Stepwise mutation of a nanobody against the sulfurtransferase complex subunit TusB

The target was the sulfurtransferase complex subunit TusB from Simiduia, possibly one domain of the full sequence. TusB proteins belong to a sulfur relay that serves the thiolation of certain transfer RNAs. The binder was a nanobody of 120 residues, numbered here sequentially along the chain rather than by an antibody scheme. Both the structures and the changes in binding were computed by a prediction model; nothing was measured in the lab.

Target sequence: MTTLHIVSKSLANADVQIALVTAQKKDAIVLIGDAVYALFDKSTIETKAKIFALSPDLNARGLDISTDTIQTIVELVDYAGFVKLTESHHPIVSWY
Starting nanobody sequence: QVQLQESGGGLVQAGGSLRLSCAASGSDFEEKVMGWYRQAPGKQRELLASINTVGYTKYADSVKDRFTISRDNAKNTVYLQINSLKPEDTAVYYCNSRDGYPGEPPTDYWGQGTQVTVSS

The two are predicted to dock like this:
Amino acid sequence: MTTLHIVSKSLANADVQIALVTAQKKDAIVLIGDAVYALFDKSTIETKAKIFALSPDLNARGLDISTDTIQTIVELVDYAGFVKLTESHHPIVSWY
Amino acid sequence: QVQLQESGGGLVQAGGSLRLSCAASGSDFEEKVMGWYRQAPGKQRELLASINTVGYTKYADSVKDRFTISRDNAKNTVYLQINSLKPEDTAVYYCNSRDGYPGEPPTDYWGQGTQVTVSS
């Protein structure tokens, strides 16, 4: 069992940064809502865990990450994949 | 170390179909982003399709209506269904496995390739 962190606020917040740096390799962090803007400031993304970003939230904001550099460290996820993340991780912690 | 072995290539007539398989050995297959590439003679290797750890797929525009990537984590296998084949699809098809974590260089592993030849 591994933790899923659902982040919808700025990664610059201290509580989110603590979650990122303490997360383990089997943990997952999913960026939703305005947190998807973090993909354009990689300096806020320092963690051992896998990072996911909700593609509908990128699309809703007109954000295109088809450039390949950030995609080497961030995986996209649609709603079905988000559900799979919530099913495969415990506990689930939200940062809003 | 990850070892990848492709199979399912061969000679096929235009309009035909093939299912390519890539069996992975090693640990943590479900934590890998998997991809299929091809390389035709005299051309650079090109990405055709990828499937990430949660099943999100991406396709090159040139193949997105004809090719389908899938994975079976229980069998440590990734597949490429290639339909409506054309002579220009003739190439060696390669499987790729990638680890990607923030703050680490990505690690790529490649198979030996399987030949697909499409006759007109």

The target site combined strand residues K50, I51, F52, E75, L76 and V77 with nearby loops and helices. It offered hydrophobic side chains (I45, I51, F52, I73, L76, V77, L85), several lysines (K25, K48, K50, K84) and an acidic residue, E75, near its middle. In the starting pose, all three CDRs of the nanobody took part. From CDR1, the backbone of E31 hydrogen-bonded to target K50, and V33 lay against E75. In CDR2, N52 and T53 engaged E75, V54 sat among F52, V77, G81 and L85, Y56 covered L76, V77 and D78, and K58 hydrogen-bonded to Q71. In CDR3, the backbone of G100 hydrogen-bonded to K50, Y101 rested on K25 and K50, and P102 contacted I45, T47, I51 and I73. Mutations were tried one at a time, each on the working design, which changed only when a mutation was adopted.

The first step was V33P, in CDR1. V33 is a small hydrophobic residue, and its side chain rested against target E75. Predicted binding was weaker with the mutation, and V33 was kept. P33 made only slight contact with K50 and E75. The thinner contact is a plausible reason for the loss, since proline's rigid ring cannot adapt as freely as valine's side chain.

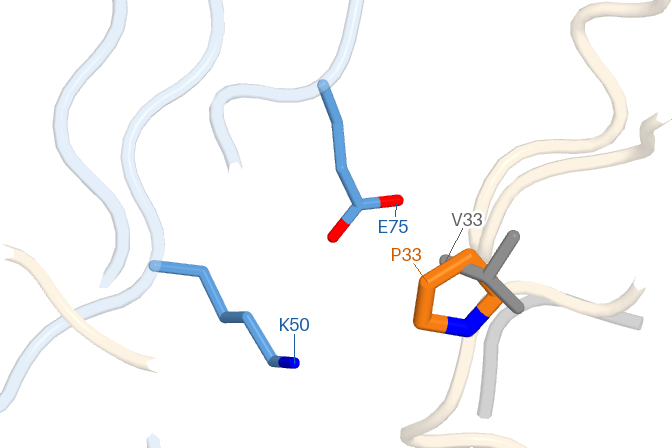
Close-up of V33P, with the old side chain in gray, the new one in orange and target residues K50 and E75 in blue. Each close-up shows one of several predicted models, with close polar atoms joined by dashes; the text follows the consensus of the predictions, so the two can differ.

The second step returned to the same position with V33Y, replacing the valine beside E75 with a much larger aromatic residue. The mutation was predicted to impair binding severely, and the working design stayed as it was. The model no longer placed the nanobody on the target with confidence, so the new contacts cannot be read reliably. A likely explanation is size: there may be too little room next to E75 for a tyrosine ring.

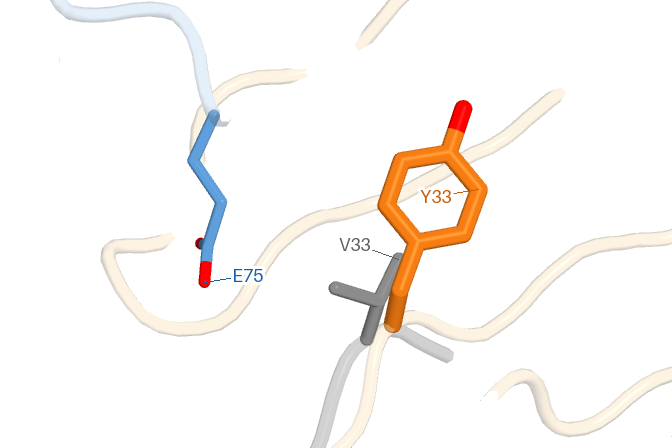
Close-up of V33Y, with target residue E75 drawn.

In the third step, G55D was made in CDR2. G55 has no side chain and had no steady contact with the target, although it lay in a loop whose neighbors were well engaged. The D55 variant was a better predicted binder, and the mutation was carried forward. D55 formed a salt bridge with target K84, on a helix at the edge of the site. The attraction between opposite charges probably accounts for the gain, as no other contact was reported to change.

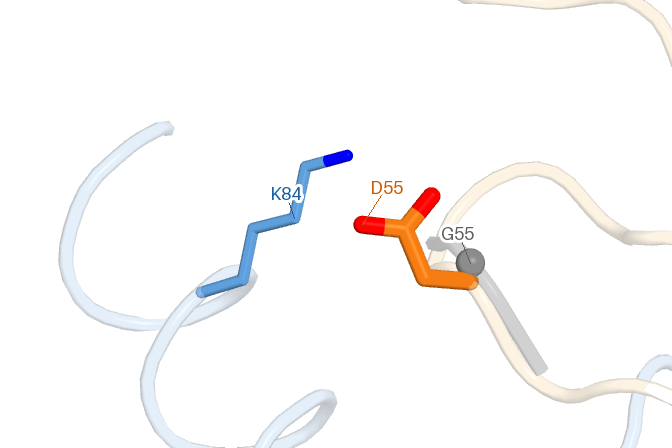
Close-up of G55D, with target residue K84 drawn.

With D55 in place, the fourth step tested P102D in CDR3. In the working design, P102 sat against T47, I51 and I73, a largely hydrophobic patch of the target. The mutation was predicted to impair binding, and P102 was retained. D102 made only light contact with K25 and K48. The rest of the loop moved as well: Y101 left K25 and K50 for I73, and the backbone hydrogen bond from residue 100 to K50 was lost, while E31 gained a backbone hydrogen bond to K50 and lay against it. A charged side chain suits a hydrophobic patch poorly, and being near two lysines apparently did not make up for that.

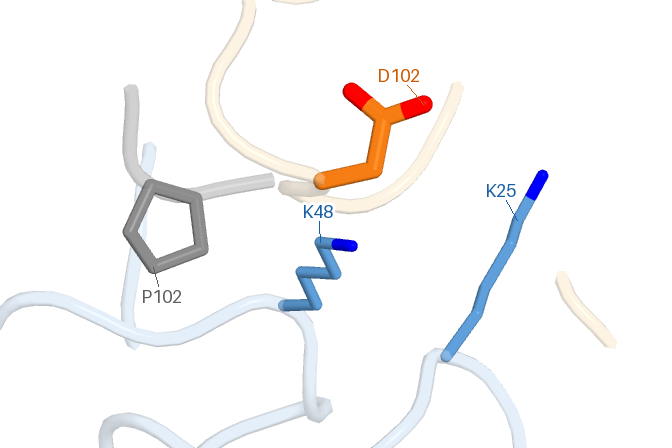
Close-up of P102D, with the old binder laid onto the new pose and target residues K25 and K48 drawn.

The fifth step was T53Y, in CDR2. T53 was closely tied to target E75, through a hydrogen bond from its backbone, a second hydrogen bond and side-chain contact. Predicted binding was far weaker, and the working design did not change. Y53 lay against K50 and F52 instead, and all of the T53 contacts with E75 were gone. The neighboring N52 gained a hydrogen bond to E75 but lost its packing there. Tyrosine also carries a hydroxyl group, so the more likely problem is its bulk, which appears to have pushed this part of CDR2 away from E75.

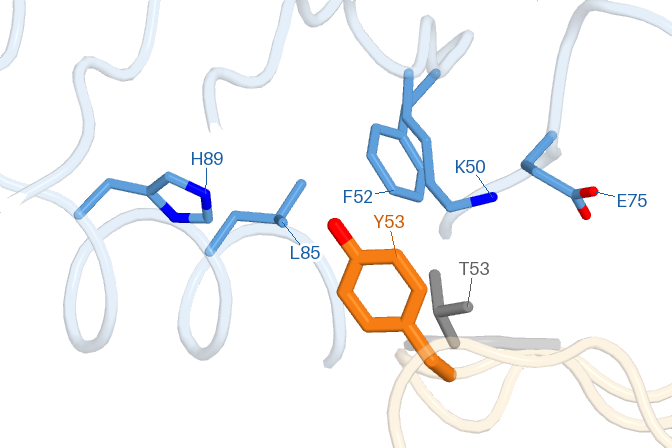
Close-up of T53Y, with target residues K50, F52, E75, L85 and H89 drawn.

Y56G, the sixth step, removed a large aromatic side chain from CDR2. Y56 had covered S55, L76 and V77 of the target. The G56 variant was a poorer predicted binder, so Y56 stayed. G56 made no steady contact with the target. CDR3 shifted too: P102 reached I45 and P106 reached T72, but the backbone hydrogen bond from G100 to K50 and a salt bridge between E104 and K25 disappeared. The simplest reading is that glycine left L76 and V77 without their hydrophobic cover, though the losses in CDR3 may have contributed.

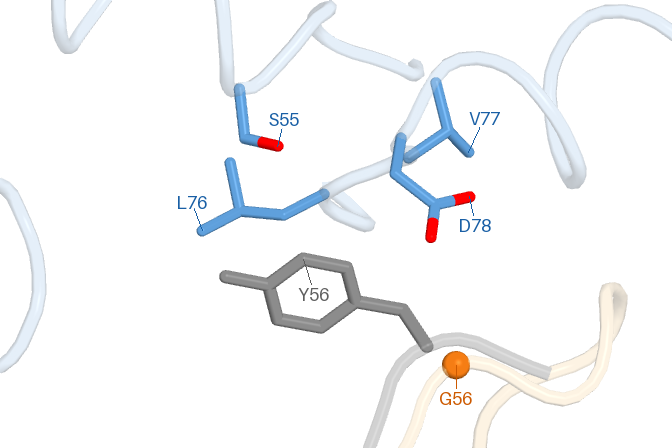
Close-up of Y56G, with target residues S55, L76, V77 and D78 drawn.

The seventh step, G103D, placed an acidic residue in CDR3 where a glycine had made no steady contact with the target. Predicted binding was stronger, and D103 joined D55 in the working design. D103 formed a backbone-to-backbone hydrogen bond with T47 and lay against T47 and K48. E31 gained a backbone hydrogen bond to K50, and P102 contacted I45. A negative charge close to K48 is chemically favorable and may have helped, but with several contacts changing together, its share of the gain is uncertain.

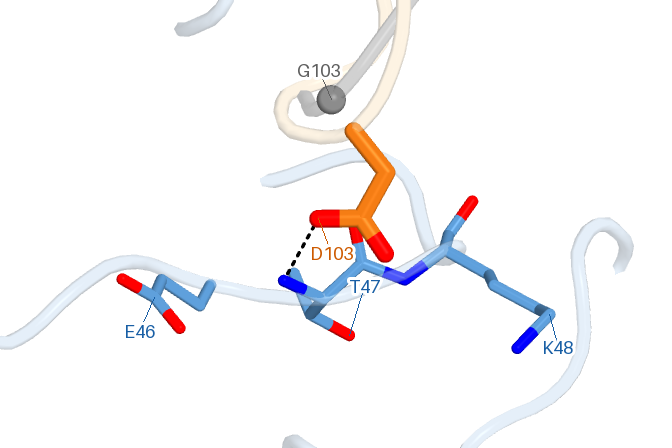
Close-up of G103D, with target residues E46, T47 and K48 drawn.

The eighth step was D99L, near the start of CDR3. D99 had no steady contact with the target, and the mutation exchanged its charge for a hydrophobic side chain. Predicted binding was essentially unchanged, and D99 was kept. L99 only grazed K50. The position seems to lie too far from the main contacts for its chemistry to matter much.

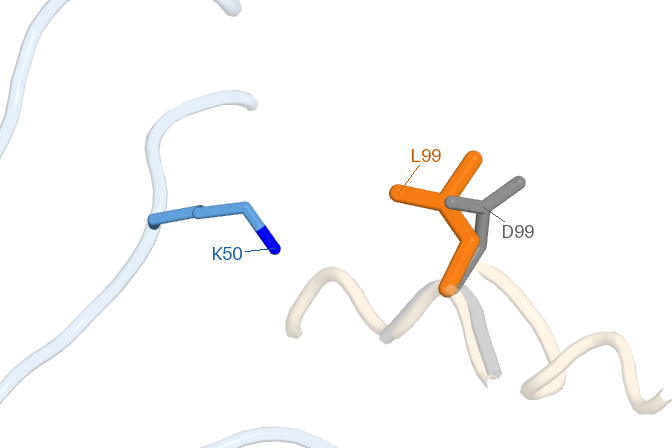
Close-up of D99L, with target residue K50 drawn.

Next to it, the ninth step made G100I. G100 contributed a hydrogen bond from its backbone to target K50, but had no side chain to offer. The mutation was predicted to improve binding, and I100 was adopted alongside D55 and D103. The backbone hydrogen bond to K50 remained, and the new side chain settled against T72 and I73. This came at some cost nearby, as P102 lost its contact with I73, and D103 lost both its hydrogen bond with T47 and its contact with K48. The added hydrophobic contact with I73 probably outweighed those losses.

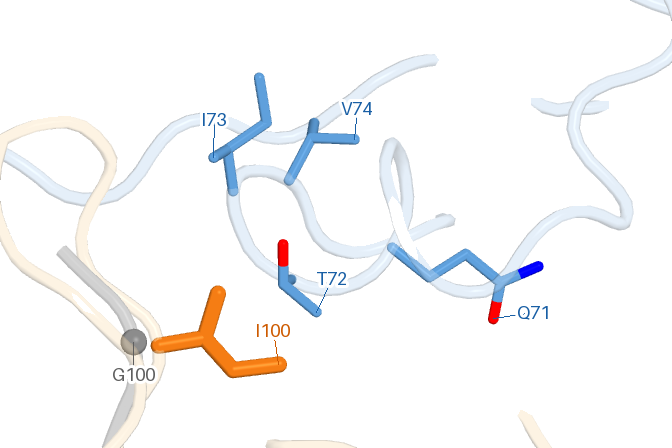
Close-up of G100I, with target residues Q71, T72, I73 and V74 drawn.

R98I, the tenth step, replaced a charged residue at the base of CDR3 that had no steady contact with the target. The variant was predicted to bind about as well as the working design, and R98 was left in place. I98 made no steady contact either, which fits the absence of a clear effect.

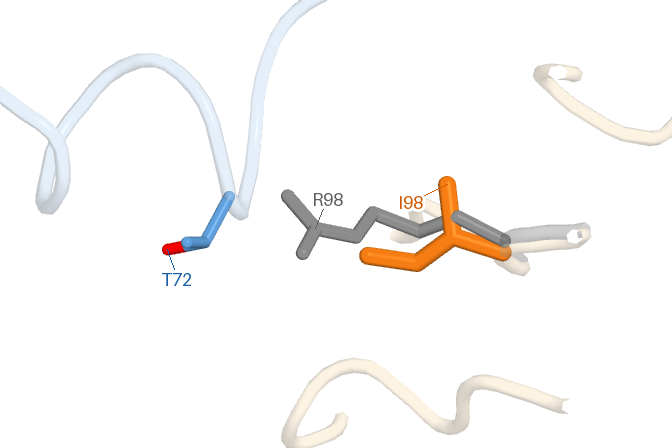
Close-up of R98I, with target residue T72 drawn.

The eleventh step was Y101I, in the middle of CDR3. Y101 lay across K25 and K50, two of the target's lysines. The I101 variant was a poorer predicted binder, and the tyrosine was kept. I101 touched K48 instead, leaving K25 and K50. An aromatic ring can interact favorably with the positive charge of lysine, whereas isoleucine offers only hydrophobic surface, and this may explain the loss.

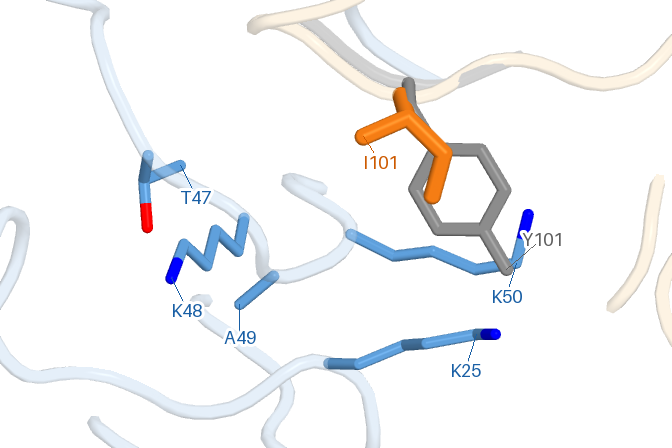
Close-up of Y101I, with target residues K25, T47, K48, A49 and K50 drawn.

In the twelfth step, T53S revisited the CDR2 position that held E75 through two hydrogen bonds and side-chain contact. Serine keeps threonine's hydroxyl group but lacks its methyl group. The mutation left predicted binding nearly level, and T53 was retained. S53 preserved both hydrogen bonds to E75 and lost only the packing. Elsewhere, D28 and E31 formed salt bridges with target K26. The hydrogen bonds to E75 therefore seem to matter more than the methyl group, although the new salt bridges could have hidden a small loss.

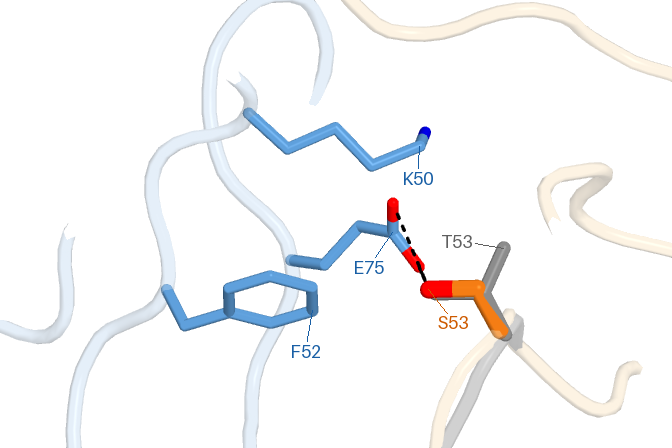
Close-up of T53S, with target residues K50, F52 and E75 drawn.

P102Q, the thirteenth step, put a polar but uncharged side chain where P102 touched I45, T47 and I51. It was predicted to impair binding, and P102 stayed. Q102 still lay against I45 and I51, and its side chain gained a hydrogen bond to the backbone of I45, but its contact with T47 was lost. The added hydrogen bond evidently did not compensate. One likely reason is that glutamine is flexible and polar, and so fits a mainly hydrophobic patch less well than compact proline.

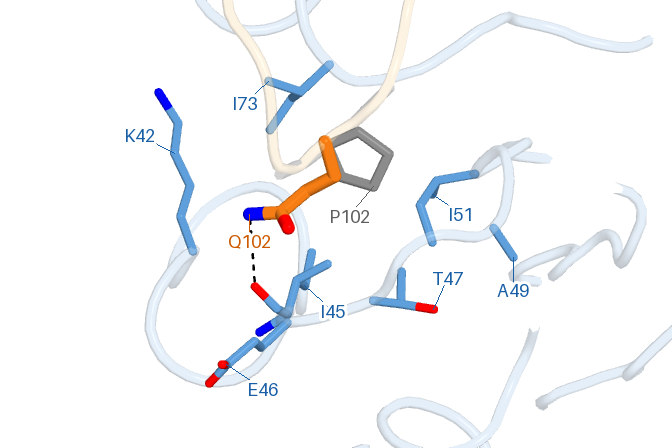
Close-up of P102Q, with target residues K42, I45, E46, T47, A49, I51 and I73 drawn.

The fourteenth step, I100F, enlarged the hydrophobic side chain that rested on T72 and I73. Predicted binding was weaker, and I100 remained. F100 kept the backbone hydrogen bond to K50 and the contacts with T72 and I73, and it also reached E75. However, P102 lost its contact with I45. The direct contacts alone would not have suggested a loss; the larger ring may have crowded the loop and disturbed P102.

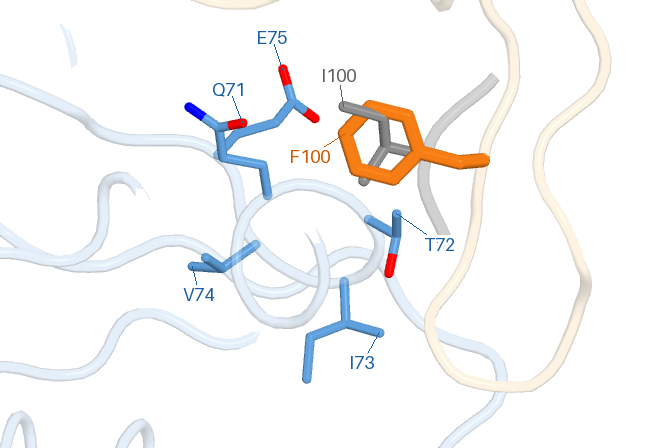
Close-up of I100F, with target residues Q71, T72, I73, V74 and E75 drawn.

R98V, the fifteenth step, again replaced the arginine that had no steady contact with the target, this time with a smaller hydrophobic residue. The change made no clear difference to predicted binding, and R98 was kept. V98 made no steady contact, while I100 exchanged its contact with T72 for one with V74. That small shift appears to have been neutral.

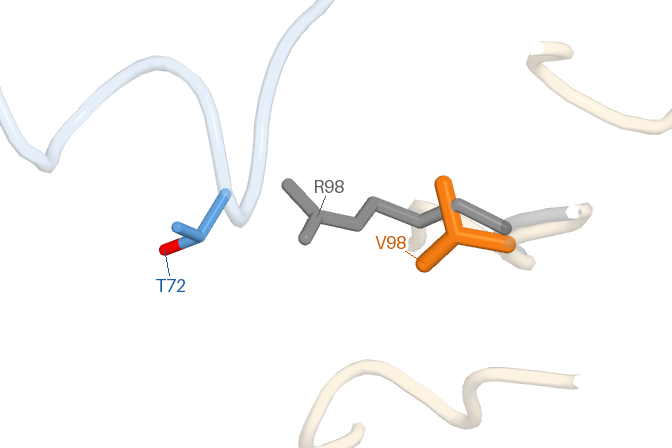
Close-up of R98V, with target residue T72 drawn.

The sixteenth step, Y101T, put a short polar side chain in place of the ring over K25 and K50. The mutation was predicted to impair binding, and Y101 was kept. T101 made only slight contact with K48 and I73. Threonine is too small to replace the surface of the tyrosine ring, which probably explains the loss.

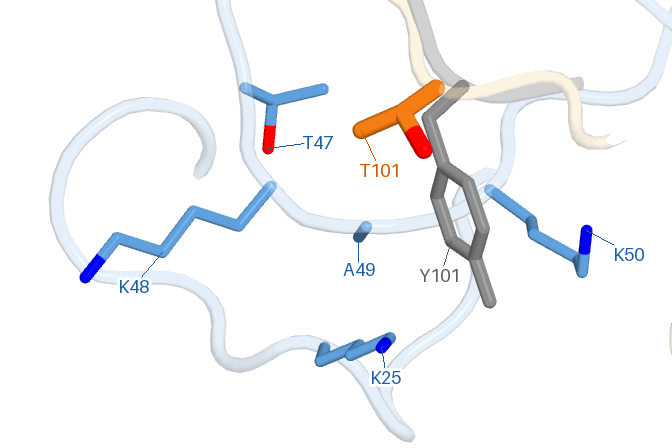
Close-up of Y101T, with target residues K25, T47, K48, A49 and K50 drawn.

The best design therefore carried G55D, G103D and G100I, and its predicted binding was far stronger than that of the starting nanobody. In its modelled complex, D55 kept the salt bridge with K84, I100 covered T72 and I73, D103 touched T47, and P106 also reached T72.

Final nanobody sequence: QVQLQESGGGLVQAGGSLRLSCAASGSDFEEKVMGWYRQAPGKQRELLASINTVDYTKYADSVKDRFTISRDNAKNTVYLQINSLKPEDTAVYYCNSRDIYPDEPPTDYWGQGTQVTVSS

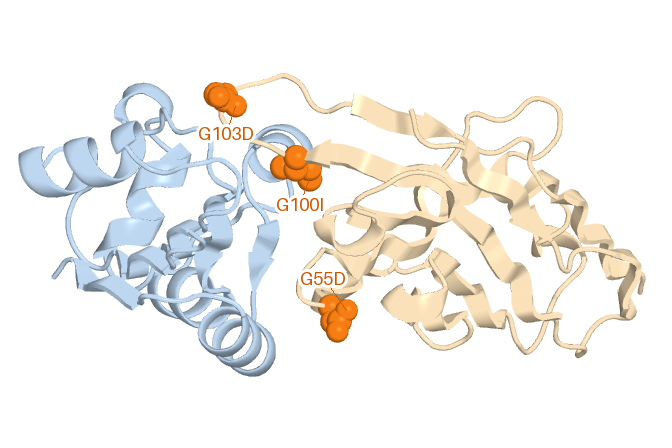
The whole final complex, with the target in pale blue, the binder in pale orange and the side chains that differ from the start shown as orange spheres.

Taken together, the predictions favor a binder that matches each part of this site with a different kind of side chain. Around E75, they favor small residues: valine at position 33, where proline and tyrosine both did worse, and threonine or serine at position 53, where both hydrogen bonds to E75 were kept. Tyrosine was strongly disfavored at both positions, so bulk is best avoided there. At position 56, a large aromatic side chain over L76 and V77 is preferred to glycine, the only alternative tried.

In CDR3, the predictions favor tyrosine at position 101, over K25 and K50, since neither isoleucine nor threonine replaced it. Position 102 calls for compact, hydrophobic proline against I45, T47 and I51; a charged residue and a polar one were both poorer there. At position 100, a medium-sized hydrophobic side chain on T72 and I73 was better than either none or a bulky aromatic ring.

The target's lysines also reward acidic residues, but placement matters. Aspartate was favorable at position 55, where it paired with K84, and at position 103, near T47 and K48, although the reason for the second gain is less certain. At position 102, it was unfavorable despite the nearby lysines. Positions 98 and 99 had little predicted influence in the changes tried, so effort is better spent on the residues that meet the target directly.